The site on this PIN domain-containing protein from Streptomycetaceae mixes hydrophobic side chains with charged groups and exposed loop backbone. A binder has to cover the greasy surface without stranding polar atoms away from water. The structures are computed models, so read every binding effect as a prediction.

Target sequence: MQRITTAYQDLRHPRRSFARTIARTGPYRDLVGELGSLAELVDDTDIDCDVCFSYLLEAAVPVLVRISMVGPYAVLARAGQDGRIELITGDRDCRSDLERSALHVLLRHQVMVLSADQLEHPVALDLPEIDRPTVHHALFSPEDGIRPW

Starting binder, an 83-residue minibinder and the first incumbent: MKNNFTKEEMIEKQMKWYSSDPKVSSFFEKLAKADPEDREEVLEELFEELLEEDDDDDEEDIESLLAFIGIDLQVFDYLFEED

Modelled complex:
Amino acid sequence: MQRITTAYQDLRHPRRSFARTIARTGPYRDLVGELGSLAELVDDTDIDCDVCFSYLLEAAVPVLVRISMVGPYAVLARAGQDGRIELITGDRDCRSDLERSALHVLLRHQVMVLSADQLEHPVALDLPEIDRPTVHHALFSPEDGIRPW
Amino acid sequence: MKNNFTKEEMIEKQMKWYSSDPKVSSFFEKLAKADPEDREEVLEELFEELLEEDDDDDEEDIESLLAFIGIDLQVFDYLFEED
């Protein structure tokens, strides 16, 4: 526990060498390539603060994809024009072919797409500067993320 | 398409995710199937094995990998609600 907590003690500044190692070894290389075949893909990853890769699929209604560096977990969402973020966790949530295709790419690669309830679940971690750490904080970002979590 | 994978399916994906090294690829499976009280010992054994065989002798990267695996296992246990 102490060693794990020490490695994660500053979620705002995760170790860049490990994040770059994961990016270079390519556990998500084929997955990200498939996402890029669906639409123009903008890499919006904040490697200084987050422990996830973040991508924007450009469209009339953009699709946001976050894929954890910690494990094969993802957040999939549509970005509304009013700035609201709506999570997509199943076919019934999809409103476009792009959204459905992105979901299916993630699931074909056995990346689990997490729901709001799962992301908000507390974790028994001692993360610096986070009072009540959640699954979202542990797997993706120290920020109050895509939706206030 | 369902967004519900079995525990066994996720273990298989995790093995491929962490490394192409057969020893490291089986690491997650051993930890996921071990009782939580035994996981610290399993982590130490794998850390020692990685240091003995790793030509990329970067202890910091190995510690970060072990930390991510430990965090992943806590979330994994919650998501599948087992031991």
């Amino acid at each position: 526990m102490q060693r794990i907590t020490t490695a994660y003690q500053d979620l705002r500044h995760p170790r860049r060498s490990f994040a770059r190692t994961i990016a270079r070894t390519g556990p998500y290389r084929d997955l990200v390539g498939e996402l890029g075949s669906l639409a123009e893909l903008v890499d919006d990853t904040d490697i200084d603060c987050d422990v996830c890769f973040s991508y924007l699929l450009e469209a009339a209604v953009p699709v946001l994809v976050r894929i954890s560096m910690v494990g094969p977990y993802a957040v999939l969402a549509r970005a509304g024009q009013d700035g609201r973020i709506e999570l997509i966790t199943g076919d019934r949530d999809c409103r476009s072919d792009l959204e459905r295709s992105a979901l299916h790419v993630l699931l074909r690669h056995q990346v689990m797409v997490l729901s709001a309830d799962q992301l908000e679940h507390p974790v028994a971690l001692d993360l610096p500067e986070i009072d009540r750490p959640t699954v979202h904080h542990a797997l993706f970002s120290p920020e109050d993320g895509i939706r206030p979590w | 398409m369902k967004n519900n994978f079995t525990k066994e399916e996720m273990i298989e994906k995790q093995m491929k995710w962490y490394s192409s090294d057969p020893k490291v690829s089986s690491f997650f499976e051993k930890l996921a199937k071990a009782d939580p009280e035994d996981r610290e010992e399993v982590l130490e054994e794998l850390f020692e094995e990685l240091l003995e065989e790793d030509d990329d002798d970067d202890e910091e990267d190995i510690e970060s990998l072990l930390a991510f695996i430990g965090i992943d296992l806590q979330v994994f246990d919650y998501l599948f609600e087992e031991d």

The first candidate is D61T/S64I/L79Y, all in binder helix 4. D61 grazes target S17 and T21, S64 rests on target F18, and L79 sits among target Y73, M112, L114 and Q118. With these edits in place, predicted binding falls. No reliable pose emerges, leaving the cause open.

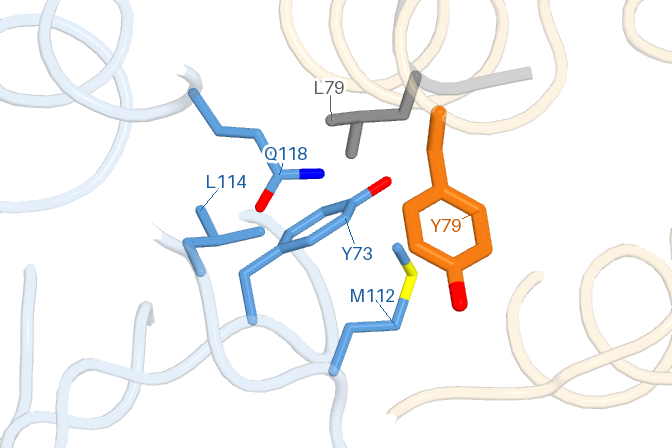
L79Y beside target Y73, M112, L114 and Q118, with the old side chain gray, the new one orange and the target's residues blue. Here and below, any dashes link polar atoms that lie close in one sampled model; a bond that most other predictions lack is treated as absent in the text.

Next comes F5H/I71N/D72L. Binder F5 lies against target L107, Q110 and M112, I71 against target Y8, V70, L125 and A138, and D72 hydrogen-bonds to target Y73. This binder is predicted to bind more weakly than the incumbent. Its placement is uncertain, but making hydrophobic contacts polar while removing a hydrogen bond is plausibly costly.

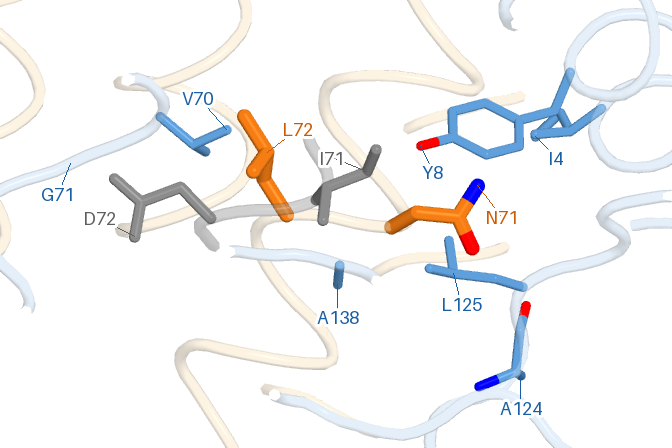
I71N and D72L near target Y8, V70, L125 and A138.

In M1V/E9P/L66A, binder M1 starts against target H104 and L107, with a backbone hydrogen bond to target D91. Binder E9 skims target Q110, and L66 has no lasting partner. What these edits do is reduce predicted binding. The complex is poorly defined, and proline may disturb helix 1.

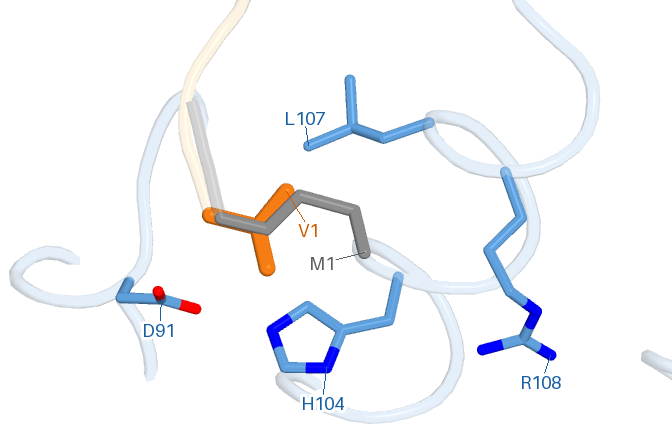
M1V near target D91, H104 and L107.

M10Y/E63Q/L66Y alters binder M10, which touches target M112, along with E63, at the fringe of target A7, and the unengaged L66. Introduce these and you get a decline in predicted binding. The added rings may be hard to accommodate, though there is no dependable pose to check.

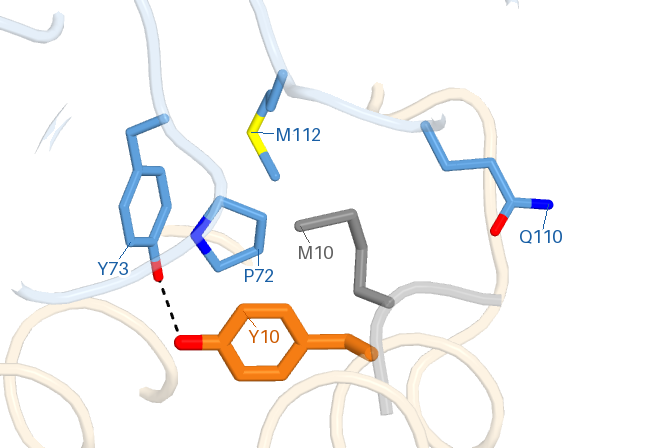
M10Y near target P72, Y73 and M112.

K2R/L43Y/L65M changes binder residues that brush target L107, rest on target I4 and lean on target F18, respectively. With the edits in place, predicted binding stays about level. Binder Y43 and M65 keep the old partners and R2 has none, suggesting some tolerance here. The starting design remains the incumbent.

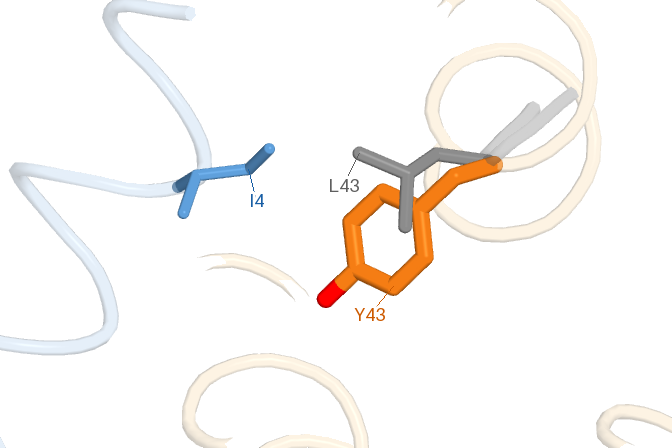
L43Y beside target I4.

M1S/L66V/F68Y revisits binder M1, on target H104 and L107, and the free L66. It also alters F68, which nestles against target F18, I22, M69 and V70. This binder is predicted to bind more strongly than the incumbent, and replaces it. Binder Y68 keeps target F18 and V70, reaches P14, R15 and V51, and hydrogen-bonds to the R15 backbone. Binder V66 meets target L11. S1 lets go, while binder N3 and N4 gain hydrogen bonds to target Q118 and the V113 backbone. Tyrosine may suit a greasy patch edged with backbone, but its share cannot be separated.

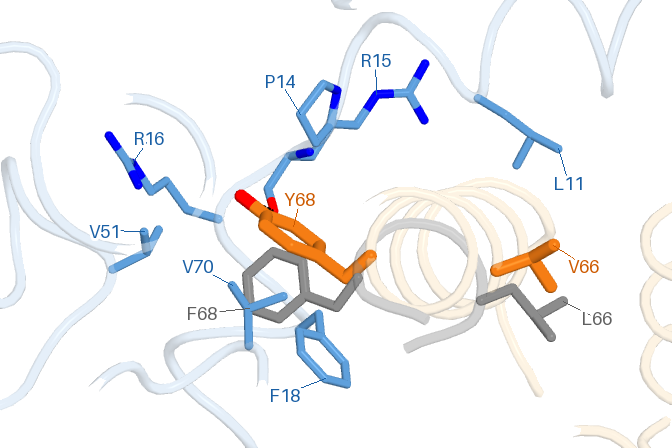
F68Y and L66V among target L11, R15, F18, V51 and V70.

E40D/E44Q/V75T edits binder E40 and E44, on target Y8 and I4, and V75, against target Y73, V135 and L139. The effect is to reduce predicted binding sharply. No credible pose remains. Threonine has valine's shape but would bring a hydroxyl into a hydrophobic patch, and the helix 3 edits may also contribute.

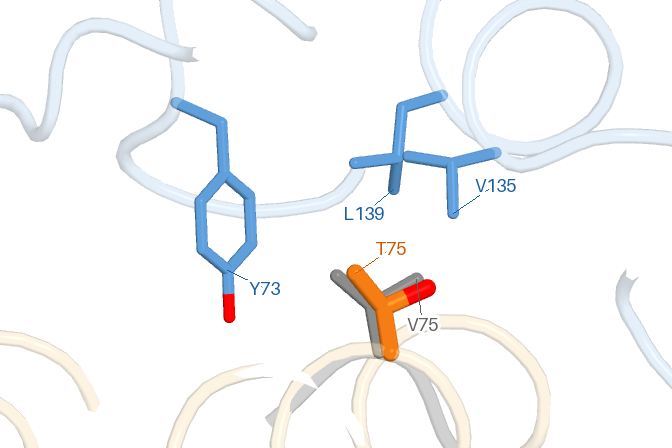
V75T near target Y73, V135 and L139.

Now take K13H/W17T/E60Q. Binder K13 touches target P72 and Q110 and bonds to the H109 backbone. W17 spans target I22, P27, Y28 and M69 through G71, bonding to the V70 backbone, and E60 forms a salt bridge with target R15. The result is a steep decline in predicted binding. The model cannot place this binder with confidence, perhaps because a broad ring and a charge pair go together.

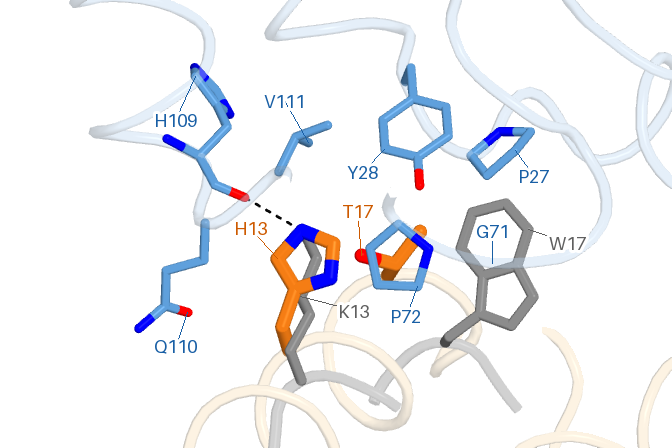
W17T and K13H near target Y28, G71, P72 and Q110.

W17F/E63D/I71V alters the same tryptophan, plus binder E63, just reaching target A7 and L11, and I71, on target P14, V70, L125 and A138. With these in place, predicted binding falls. Binder F17 keeps most of the packing but cannot donate a side-chain hydrogen bond, and V71 trades target P14 and V70 for Y8. Those changes may outweigh a new salt bridge from binder D63 to target R3.

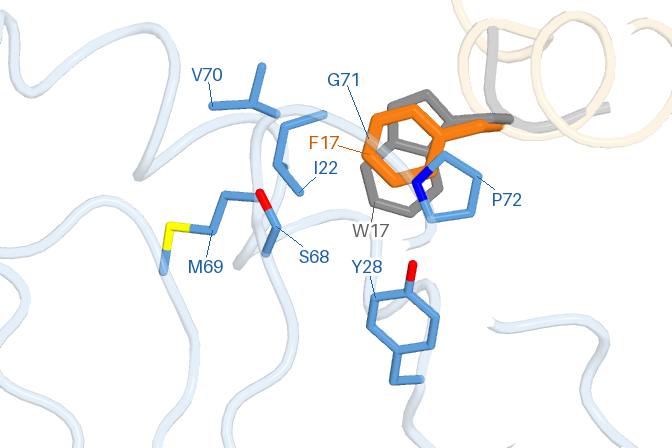
W17F beside target I22, Y28 and M69 through G71.

W17H/D21F/S64D again replaces the tryptophan along the target's M69 loop. Binder D21 has no stable contact, and S64 bonds to the target R15 backbone. This binder is predicted to bind far more strongly, and becomes the incumbent. Binder H17 lies along target M69 through P72, hydrogen-bonding to Y28 and the M69 backbone. F21 covers target T21, I22 and T25, and D64 takes over the target R15 salt bridge from binder E60. A polar ring, added hydrophobic cover and a relocated charge could each help.

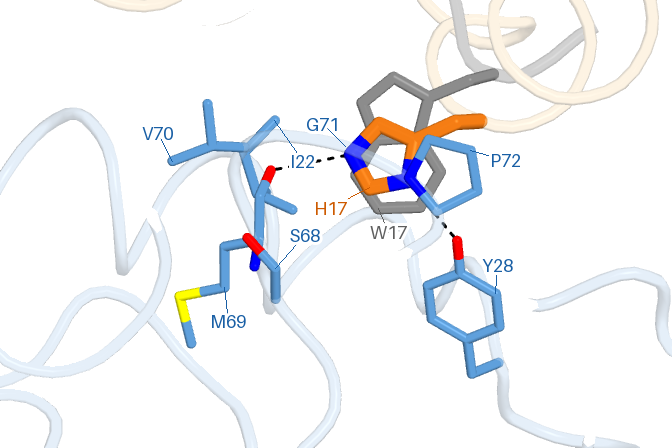
W17H beside target Y28 and M69 through P72.

In E60K/Y78F/L79E, binder E60 starts only just touching target R15, Y78 rests on target H121, and L79 occupies the target's Y73, M112 and L114 patch. These edits greatly reduce predicted binding. Binder E79 bonds to target Q118 but leaves Y73 and L114, and binder H17 loses target Y28. K60 stays marginal, while F78 touches target H121 and Q118. A carboxylate on hydrophobic surface is a likely liability.

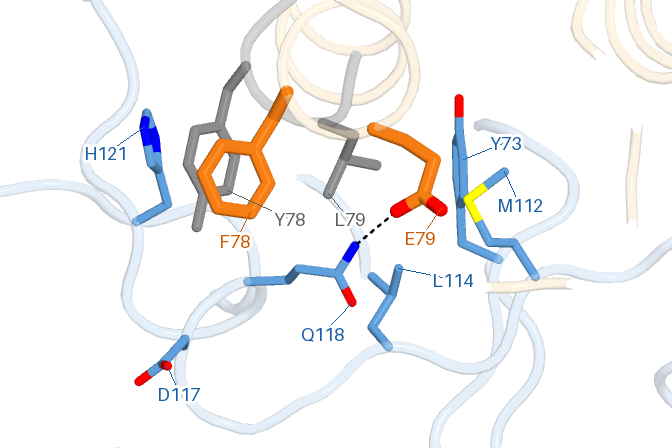
L79E and Y78F near target Y73, M112, L114, Q118 and H121.

K2N/F5I/S26K changes binder K2 and S26, both clear of the target, and F5, which spreads over target L107 and Q110 through M112. Introduce these and you get no real shift in predicted binding, so the incumbent stays. Binder I5 keeps only target Q110, and N2 and K26 remain unengaged. New contacts from binder N3 to target V113 may compensate.

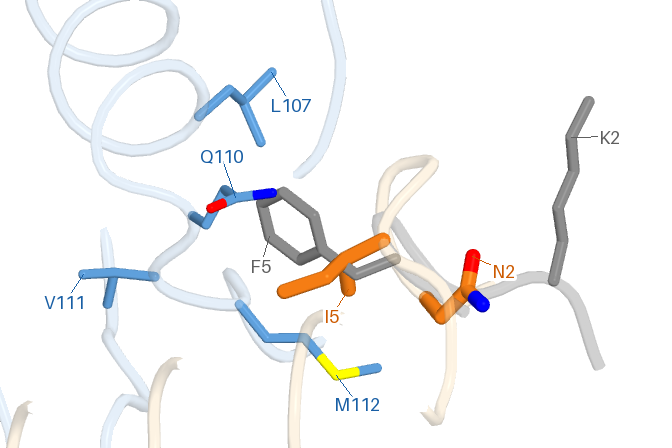
F5I and K2N near target L107 and Q110 through M112.

Consider K13Q/D57L/D61E. Binder K13 lies on target P72 and Q110 and bonds to the H109 backbone, D57 is a free loop residue, and D61 bonds to target S17. With these in place, predicted binding rises, making this the incumbent. Binder L57 reaches target T21, Q13 keeps the lysine's packing without its bond, and E61 only grazes the target. The new leucine contact may help, though the contacts explain the gain only partly.

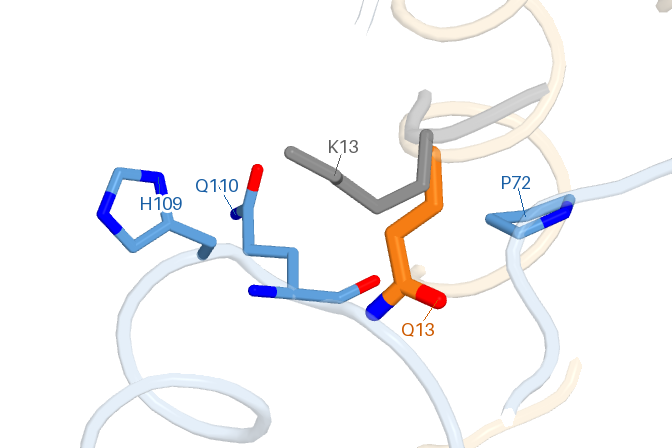
K13Q beside target P72, H109 and Q110.

E40A/E44Q/L79N replaces binder E40, which bonds to target T5, E44, on target I4, and L79 in its hydrophobic patch. This binder is predicted to bind far more weakly than the incumbent. The pose shifts, with binder A40 on target A7 and Q44 disengaged. N79, like glutamate earlier, bonds to target Q118 but abandons Y73 and L114. Polarity at 79 is again suspect, though E44Q has also appeared in a large loss before.

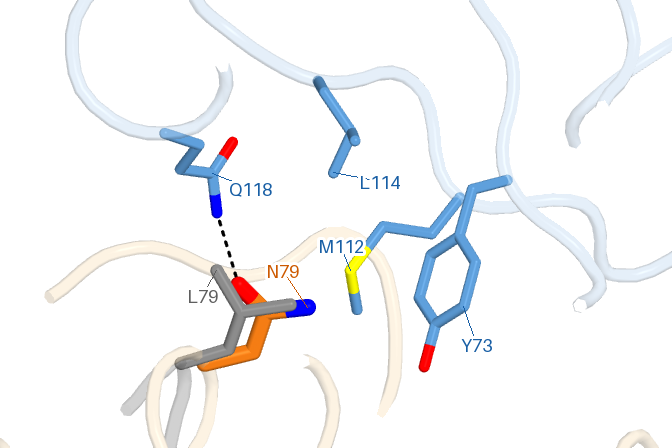
L79N near target Y73, M112, L114 and Q118.

Q14N/Y78F/L79F alters binder Q14, which touches target P72 and bonds to Y73, Y78, on target Q118, H121 and V135, and that same leucine. These edits leave predicted binding much as it was, and the incumbent holds. Binder F79 retains all of leucine's partners, F78 loses target V135, and N14 drops the hydrogen bond. Position 79 appears to accept a nonpolar replacement, and Y78F alone is unlikely to explain the earlier large loss.

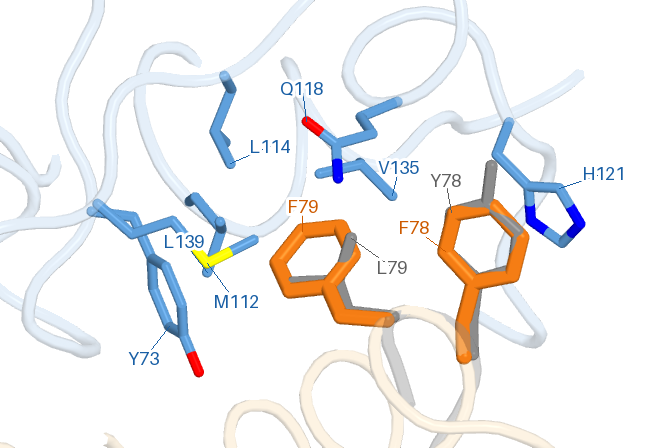
L79F and Y78F among target Y73, M112, L114, Q118 and H121.

Next is N4G/Q13K/H17F. Binder N4 touches target L107 and M112 and bonds to the V113 backbone, Q13 rests on target P72 and Q110, and H17 bonds to target Y28 and the M69 backbone. The result is a large decline in predicted binding. Binder G4 detaches, K13 keeps only target Q110, and F17 packs without histidine's bonds. Both F17 candidates lose ground, suggesting that this site favors a ring that can hydrogen-bond.

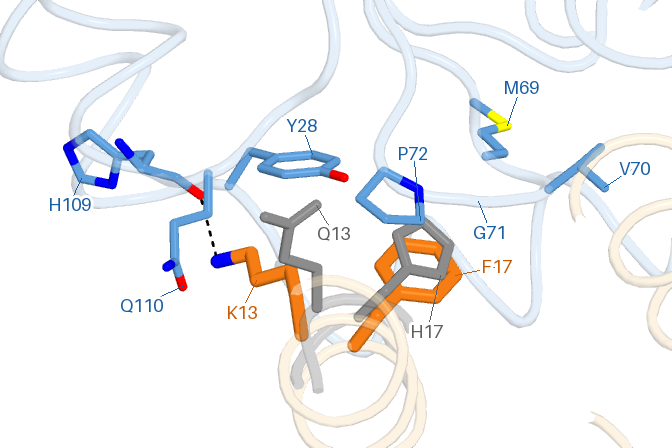
H17F and Q13K near target Y28, M69, P72 and Q110.

N4S/L43V/Y78R edits the same asparagine, binder L43 on target Y8, and Y78 on target Q118, H121 and V135. With these in place, predicted binding falls. Binder S4 loses its hold, V43 scarcely reaches target I4 and Y8, and R78 keeps only target H121. Thinner contact at each site probably adds up.

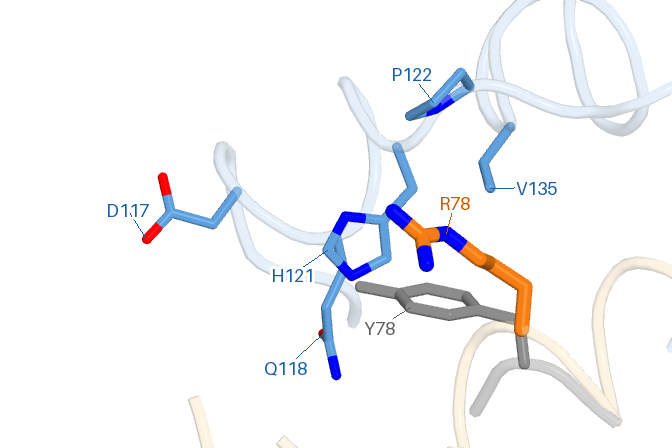
Y78R near target Q118, H121 and V135.

The best design carries M1S/L66V/F68Y, W17H/D21F/S64D and K13Q/D57L/D61E. It has a confidently modeled interface and is predicted to bind far better than the start.

Final sequence: SKNNFTKEEMIEQQMKHYSSFPKVSSFFEKLAKADPEDREEVLEELFEELLEEDDDLDEEEIEDLVAYIGIDLQVFDYLFEED

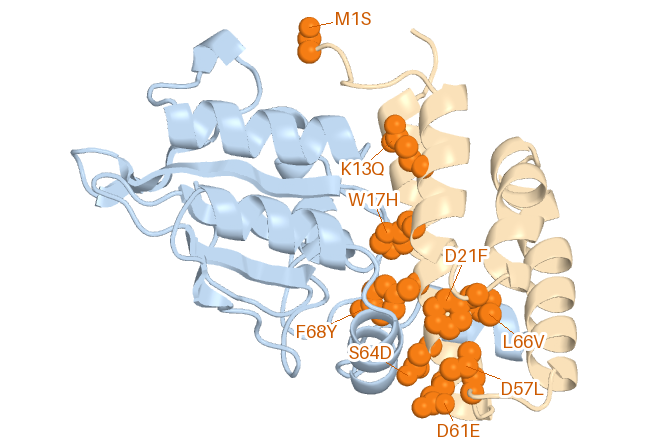
The final complex, with the target pale blue, the binder pale orange and side chains that differ from the start as orange spheres.

Because the edits come in groups, each preference is an inference. The predictions favor hydrophobic side chains along binder helix 4: isoleucine at 71 for target L125 and A138, valine at 75 for target V135 and L139, and leucine or phenylalanine at 79 for target Y73, M112 and L114. They favor tyrosine at binder 68, between target R15, F18 and V70, and an aromatic at 78 against target H121.

Along the target's M69 loop, they favor histidine at binder 17, with phenylalanine at 21 and leucine at 57 covering nearby target T21. The preferred polar contacts are binder D64 to target R15 and binder N4 to the target V113 backbone.

They disfavor polar groups at binder 71, 75 and 79, tyrosine included at 79, as well as threonine or phenylalanine at 17, shortening N4, and replacing E40 and E44 together. A new hydrogen bond does not appear to repay the hydrophobic cover given up to make it.